Biochemist: One arginine in a target loop is held by both its backbone and its side chain. What surrounds it? The target is an HTH cro/C1-type domain-containing protein from Zavarzinia, possibly just one domain, and the binder is an antibody Fv.

Target: MSAARALFAVVTALAQARLEKGLTLEAVASRVGVSAQALDQWERRQVMPRLENLFGWARALGMTIRVTSGEDQ

Starting design: VH: EVQLVESGGGLVQPGGSLRLSCAASGFIFDVTPFHWVRQAPGKGLEWVASIDADDGETSYADSVKGRFTISADTSKNTAYLQMNSLRAEDTAVYYCARGLPYYDKSRGIFVFYIDYWGQGTLVTVSS VL: DIQMTQSPSSLSASVGDRVTITCRASQSISNLLAWYQQKPGKAPKLLIYSARYRQSGVPSRFSGSRSGTDFTLTISSLQPEDFATYYCQQDYSLPYTFGQGTKVEIK

Folding the sequences together gives this model.
Amino acid sequence: MSAARALFAVVTALAQARLEKGLTLEAVASRVGVSAQALDQWERRQVMPRLENLFGWARALGMTIRVTSGEDQ
Amino acid sequence: EVQLVESGGGLVQPGGSLRLSCAASGFIFDVTPFHWVRQAPGKGLEWVASIDADDGETSYADSVKGRFTISADTSKNTAYLQMNSLRAEDTAVYYCARGLPYYDKSRGIFVFYIDYWGQGTLVTVSS
Amino acid sequence: DIQMTQSPSSLSASVGDRVTITCRASQSISNLLAWYQQKPGKAPKLLIYSARYRQSGVPSRFSGSRSGTDFTLTISSLQPEDFATYYCQQDYSLPYTFGQGTKVEIK
Repeated sequence: MSAARALFAVVTALAQARLEKGLTLEAVASRVGVSAQALDQWERRQVMPRLENLFGWARALGMTIRVTSGEDQ
Repeated sequence: EVQLVESGGGLVQPGGSLRLSCAASGFIFDVTPFHWVRQAPGKGLEWVASIDADDGETSYADSVKGRFTISADTSKNTAYLQMNSLRAEDTAVYYCARGLPYYDKSRGIFVFYIDYWGQGTLVTVSS
Repeated sequence: DIQMTQSPSSLSASVGDRVTITCRASQSISNLLAWYQQKPGKAPKLLIYSARYRQSGVPSRFSGSRSGTDFTLTISSLQPEDFATYYCQQDYSLPYTFGQGTKVEIK
């Protein structure tokens, strides 16, 4: 899996979590500290979020991004 | 802003060939699945071909297998549909479309819904 | 192949009416159904994805729901700009298949 595909898997998980929780773009964007337009652009794959905003996005949804070593079988 | 601009349509005789282009802008191209969907005059929509972002695999409707080839060139942000051995029933407006992912938890796979369509390019196959 | 049977094929309604369009899948497709609006001479436009989520910029009068293999697009208060043909499409598996379309005419 390319780095871009791995990043977009994370973006997809965050976008889907927002929808499943019934939260608006405005509500989540406010929690992140960005405009609703910026969040919409991330969800529509128009731009990549900066790293700090990726973590803030997860936090706004009550989620955590973790780095682990190696893959298990 | 997301844009898909199709080109390359026109009038072609049966048995001829044509290559359609879909120039993409305003989004990250190289991981995006692309589709061609056609609409014959006064008719409904018919899926033609897809190129899968995950594994680069292509898929085709039975009506076009062996005659049409979908491809993509990430250096030009462009998807293509090569159409060979054209028939009168291939006459249609051809739309380029992009997919966005949705994770299907029940199958543990990503699926893709079409969120944006280009304006289409008309292909007419007649003598 | 998964068949998508859409009904009605056409309907006439007045501005302000509640309009319901249905689509039935020939097998389970989970929630993996999209609704599109197409105006004459224009490309289709996504309204609803995953049976129930409204695309960004789509008015709130559009909603989608699912009961088993039956899917419904509802326009709660029809507006003059909603005069169009509506298509459902399953995105569960290839080949992608579309309903036959429902033409909505304003009386």

Structural biologist: That is R45, beside a largely helical surface running from A4 to E20. Numbering is sequential along each chain; antibody residues are marked heavy or light, and the rest belong to the target. All structures and binding effects here are computed, and none has been measured.

Biochemist: Heavy Y102, in CDR-H3, rests against Q16. What does Y102M do?

Structural biologist: It ties with the starting design in silico, so the change is not kept. Methionine still meets Q16, suggesting that this contact needs no aromatic ring. Elsewhere, light S56 gains hydrogen bonds to R44.

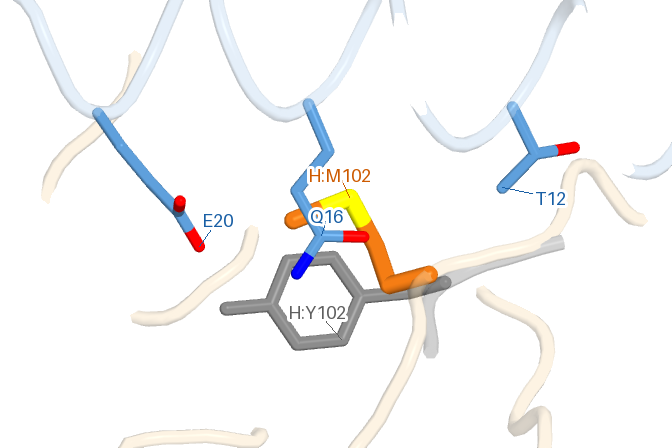
Heavy Y102M near T12, Q16 and E20, with the old side chain gray, the new one orange and target residues blue. The close-ups each come from a single predicted structure, whose polar contacts are dashed; only those that persist from model to model count as bonds in the text.

Biochemist: Take heavy D55E/Y102W with light S56R. Heavy D55 in CDR-H2 grazes R5, heavy Y102 meets Q16, and light S56 in CDR-L2 just brushes D40.

Structural biologist: This candidate outperforms the start in silico and becomes the current lead. Heavy E55 forms a salt bridge with R5, and heavy W102 covers both Q16 and L19. Light R56 lies against L25 and pairs with D40, though near the positive R44. Longer reach and complementary charge probably help, but no single change can take the credit.

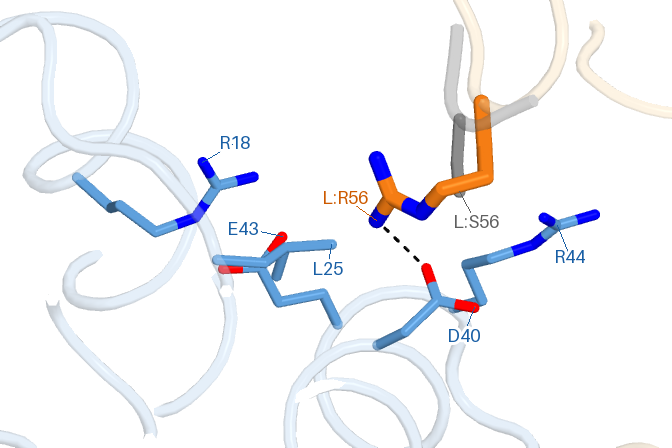
Light S56R with R18, L25, D40, E43 and R44.

Biochemist: Heavy D52, in CDR-H2, also has a salt bridge to R5. What about D52N?

Structural biologist: It comes out level with the current lead in silico and is set aside. Asparagine hydrogen-bonds to R5 instead, which may suffice with heavy E55 supplying a negative charge nearby.

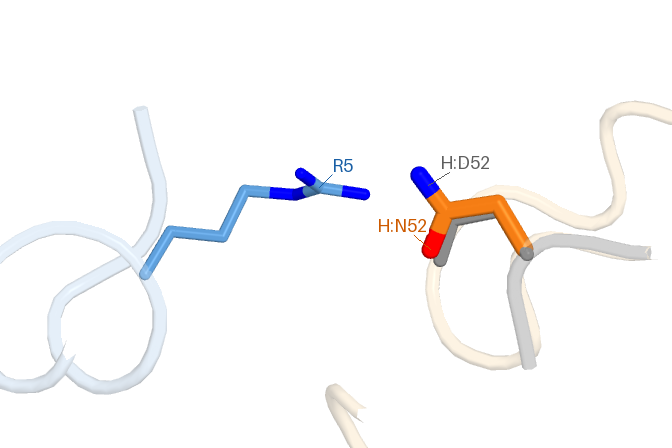
Heavy D52N beside R5.

Biochemist: In CDR-H3, heavy P101 touches T12 and R45, heavy Y103 hydrogen-bonds to Q16 through its backbone, and heavy F110 covers A9 and T12. How does P101F/Y103L/F110T fare?

Structural biologist: It underperforms in silico. Heavy L103 keeps the backbone bond, but heavy F101 trades R45 for F8, and heavy T110 loses touch with the target. Heavy L100 also leaves R44 and R45. New hydrogen bonds form to those arginines, but apparently do not make up for the disturbed packing.

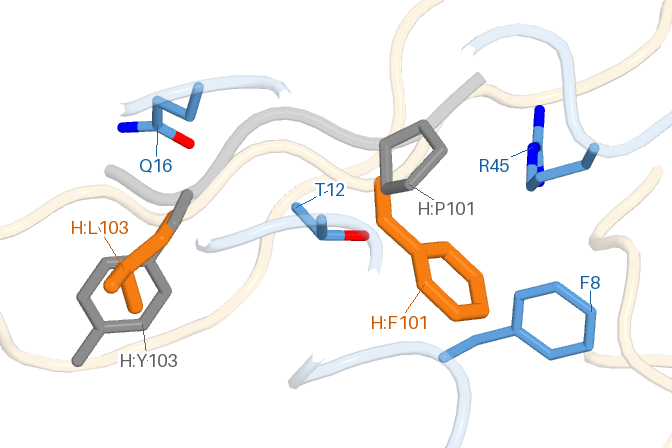
Heavy P101F/Y103L with F8, T12, Q16 and R45.

Biochemist: Light Y49 in the framework and light Y53 in CDR-L2 both lean on L19. And with Y49W/Y53Q?

Structural biologist: In silico, the pair underperforms the current lead. Both replacements still reach L19, so the contacts don't explain it. The tyrosines may simply fit around that leucine better.

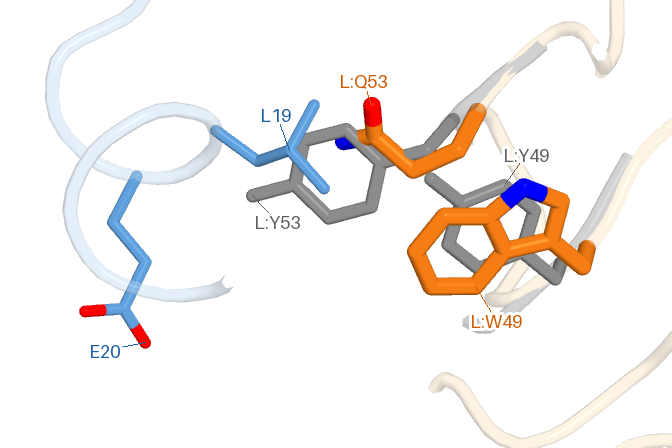
Light Y49W/Y53Q near L19 and E20.

Biochemist: What about heavy L100I/F110I with light Q55L? Heavy L100 in CDR-H3 lies along R44 and R45, heavy F110 covers A9 and T12, and light Q55 in CDR-L2 skims R44.

Structural biologist: That combination underperforms in silico. Heavy I100 keeps R45 but loses R44, while neither heavy I110 nor light L55 holds a lasting contact. Hydrophobicity alone seems insufficient when the shape differs, though the changes can't be separated.

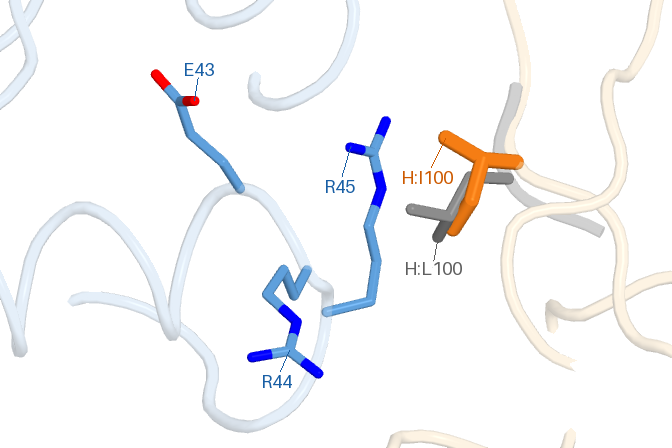
Heavy L100I with E43, R44 and R45.

Biochemist: Heavy V31 in CDR-H1 touches A4 and F8, with a backbone hydrogen bond to R45. Heavy P101 meets T12 and R45, and light Y53 meets L19. Suppose we have heavy V31I/P101I with light Y53Q.

Structural biologist: The candidate underperforms by a wide margin in silico. Its placement on the target is too uncertain to read contacts from. Proline restricts the backbone, so losing it might unsettle CDR-H3, but that is conjecture.

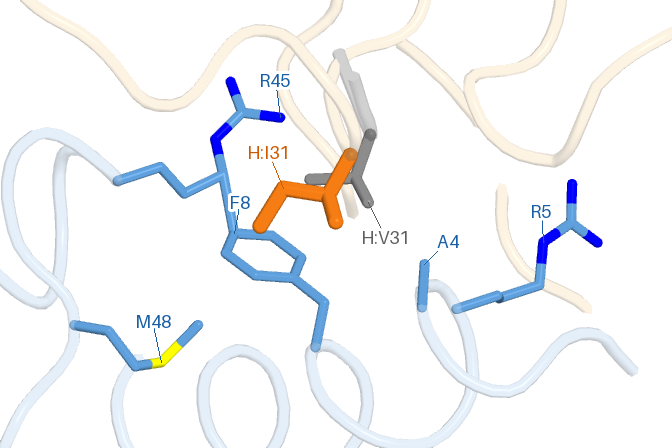
Heavy V31I with A4, R5, F8, R45 and M48.

Biochemist: And heavy P101R/Y103H with light Y53V, where the old residues meet T12 and R45, Q16, and L19, respectively?

Structural biologist: It underperforms severely in silico, with no reliable binding arrangement predicted. An arginine beside R45 could be repelled. However, this candidate and the previous one both remove heavy P101 and light Y53, so neither position can be singled out.

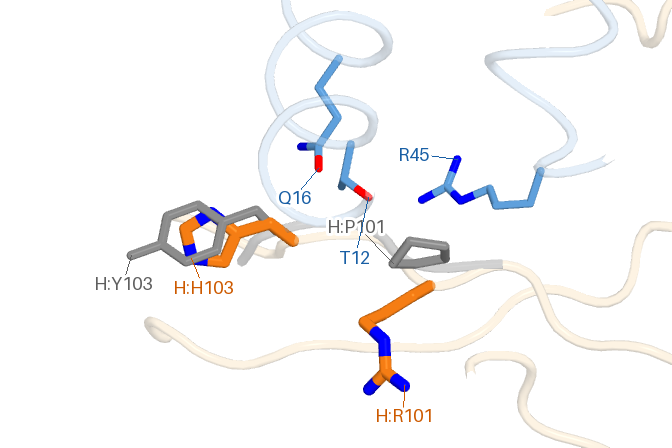
Heavy P101R/Y103H with T12, Q16 and R45.

Biochemist: Heavy W102 spans Q16 and L19. What happens with W102L alone?

Structural biologist: Leucine underperforms tryptophan in silico. It loses L19 and only grazes T12 and Q16. Since methionine matches tyrosine here, reach probably matters more than aromaticity, and the shorter, branched leucine falls short.

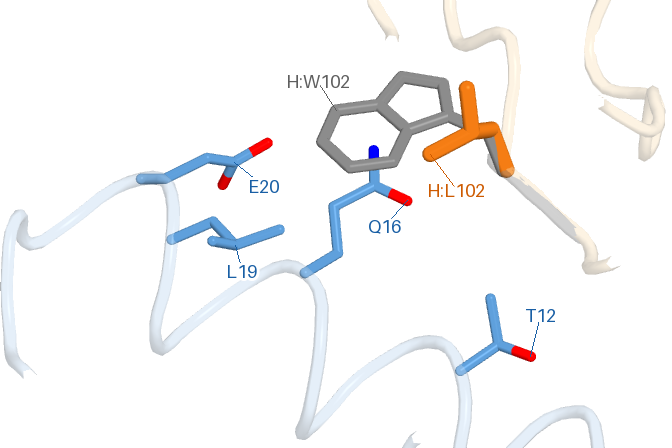
Heavy W102L with T12, Q16, L19 and E20.

Biochemist: Consider heavy V31I with light R56D. The valine contacts A4, F8 and R45; the arginine lies against L25 and pairs with D40, close to R44.

Structural biologist: Together they underperform in silico. Heavy I31 keeps A4 and F8 but loses the backbone bond to R45. Light D56 gains a salt bridge to R44, yet gives up L25 and faces the negative D40. That looks like a poor exchange, although the isoleucine may contribute.

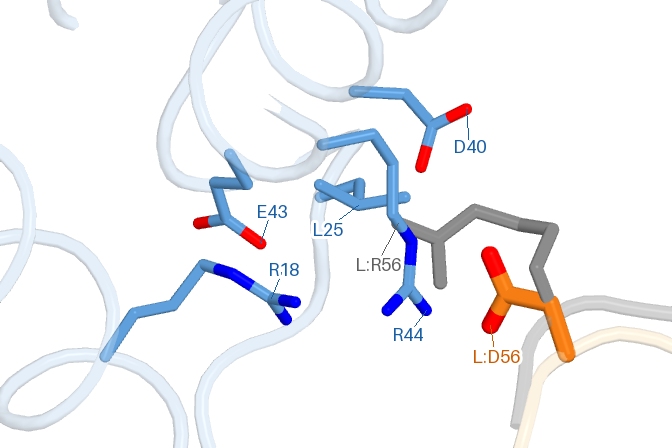
Light R56D with R18, L25, D40, E43 and R44.

Biochemist: Heavy G26 in CDR-H1 has a backbone hydrogen bond to Q46, heavy D52 pairs with R5, and heavy W102 covers Q16 and L19. What comes of G26P/D52E/W102Q?

Structural biologist: In silico it underperforms drastically, and the predictions settle on no trustworthy complex. Proline cannot adopt many of glycine's backbone shapes, and glutamine offers less nonpolar surface than tryptophan. Either could matter, as could the longer acid.

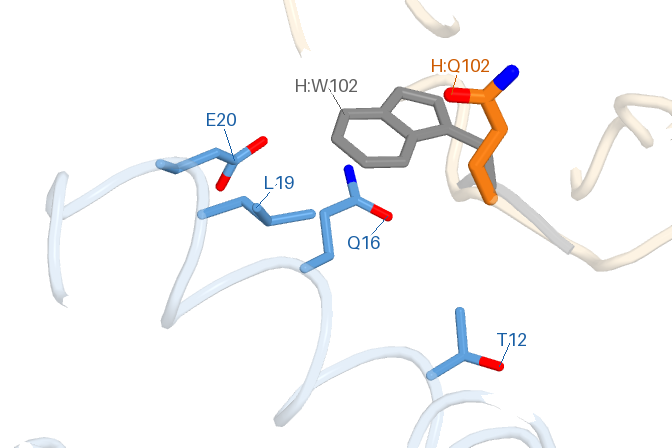
Heavy W102Q, laid onto the earlier design's pose, with T12, Q16, L19 and E20.

Biochemist: Light D91, in CDR-L3, has no persistent contact with the target. What does D91F do?

Structural biologist: It outperforms the current lead in silico and takes its place. The phenylalanine has no persistent target contact either, so the interface offers no explanation. It might support the neighboring loops from within the antibody.

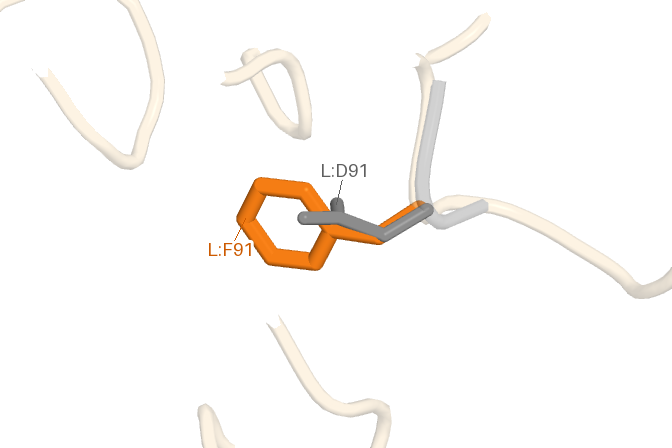
Light D91F, with no target residue close enough to draw.

Biochemist: Heavy I28 in CDR-H1 nestles against F8, R45, V47 and M48, and bonds backbone to backbone with R45. Light R56 pairs with D40. How about heavy I28T with light R56P?

Structural biologist: This candidate underperforms in silico. Heavy T28 keeps the backbone bond and adds a hydrogen bond to R45's backbone, but loses the hydrophobic contacts. Light P56 abandons D40 for R44. Although heavy P101 and F112 now reach F8, the lost packing and salt bridge plausibly outweigh the gains.

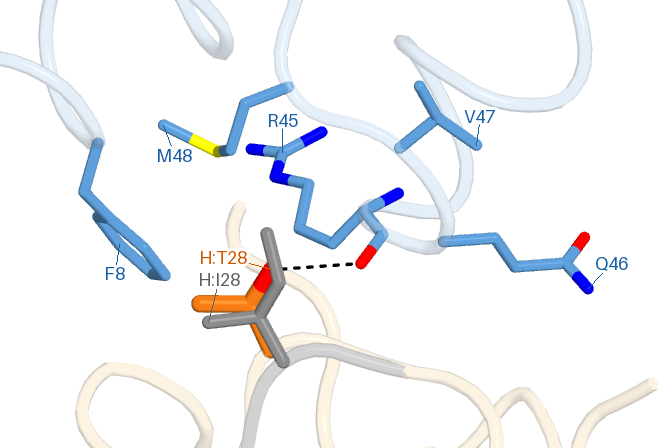
Heavy I28T with F8, R45, Q46, V47 and M48.

Biochemist: In the current lead, neither light Q55 nor light L94 in CDR-L3 consistently touches the target. What about Q55E/L94Y?

Structural biologist: The pair outperforms in silico, giving a new current lead. Light E55 makes a salt bridge with R44, while light Y94 stays off the target. The charge pairing is the likelier reason, since it engages R44 with light R56 still available for D40, but neither change is tested alone.

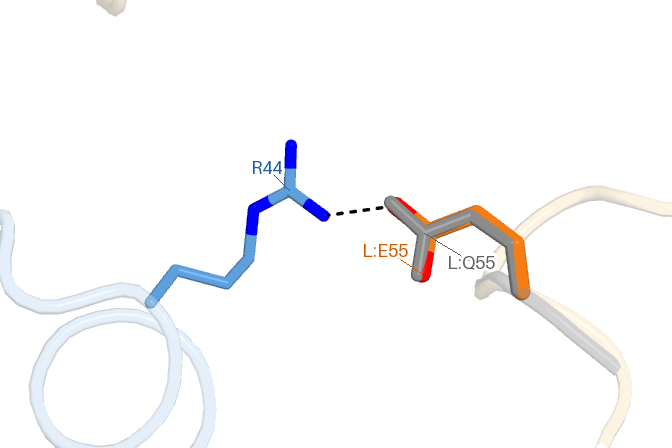
Light Q55E beside R44.

Biochemist: Light N31, in CDR-L1, makes no regular target contact. And N31S?

Structural biologist: Performance in silico is essentially unchanged, and asparagine stays. Serine is also out of contact, as might be expected when one small polar residue replaces another off the interface.

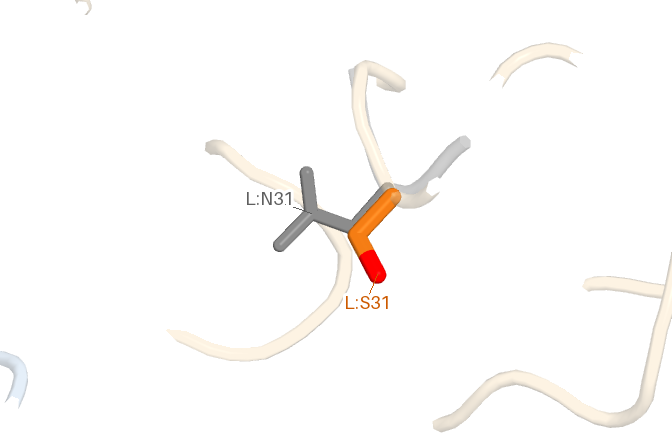
Light N31S, with no target residue close enough to draw.

Biochemist: Heavy E57 in CDR-H2 doesn't hold on to the target, while heavy F110 covers A9 and T12. How does E57D/F110D compare?

Structural biologist: It underperforms the current lead in silico. Neither aspartate keeps a target contact. Threonine, isoleucine and aspartate at heavy 110 all lose A9 and T12, suggesting that the broad ring suits this patch, although each comes with other changes.

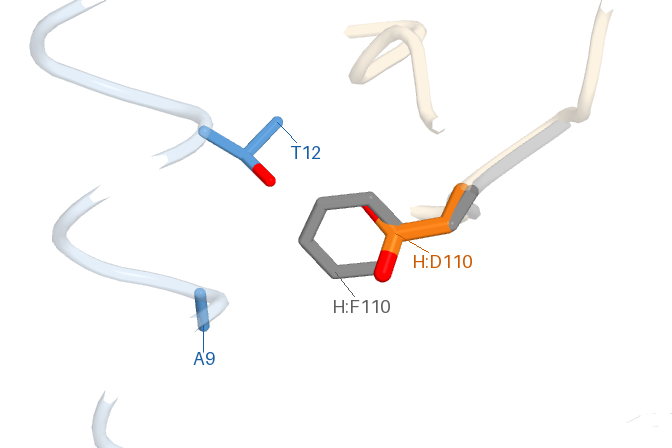
Heavy F110D with A9 and T12.

Biochemist: Which design is best overall?

Structural biologist: The one carrying heavy D55E/Y102W and light Q55E/S56R/D91F/L94Y. It far outperforms the start in silico, and its interface is predicted with confidence.

Final design: VH: EVQLVESGGGLVQPGGSLRLSCAASGFIFDVTPFHWVRQAPGKGLEWVASIDADEGETSYADSVKGRFTISADTSKNTAYLQMNSLRAEDTAVYYCARGLPWYDKSRGIFVFYIDYWGQGTLVTVSS VL: DIQMTQSPSSLSASVGDRVTITCRASQSISNLLAWYQQKPGKAPKLLIYSARYRERGVPSRFSGSRSGTDFTLTISSLQPEDFATYYCQQFYSYPYTFGQGTKVEIK

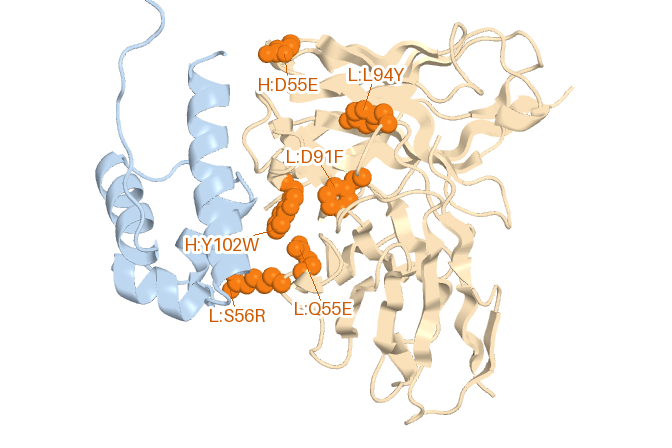
The whole final complex, with the target pale blue, the binder pale orange and side chains that differ from the start as orange spheres.

Biochemist: So what does this target want from a binder?

Structural biologist: The predictions favor a closely fitted hydrophobic center. Heavy I28 and V31 cover F8, with heavy I28 also bonding to R45's backbone. Heavy L100 and P101 sit against R45, the heavy F110 ring covers A9 and T12, and a long or large side chain at heavy 102, here tryptophan, meets Q16. That tryptophan joins light Y49 and Y53 around L19. Off the interface, phenylalanine is favored over aspartate at light 91.

Around the center, they favor complementary charges: acids at heavy 52, 54 and 55 for R5, though heavy 52 tolerates asparagine; heavy K105 for E20; light E55 for R44; and light R56 for D40.

They disfavor leucine at heavy 102. With less certainty, because the changes come in groups, they also argue against replacing heavy P101 or the light tyrosines at L19, shrinking heavy I28 or F110, and putting an acid opposite D40.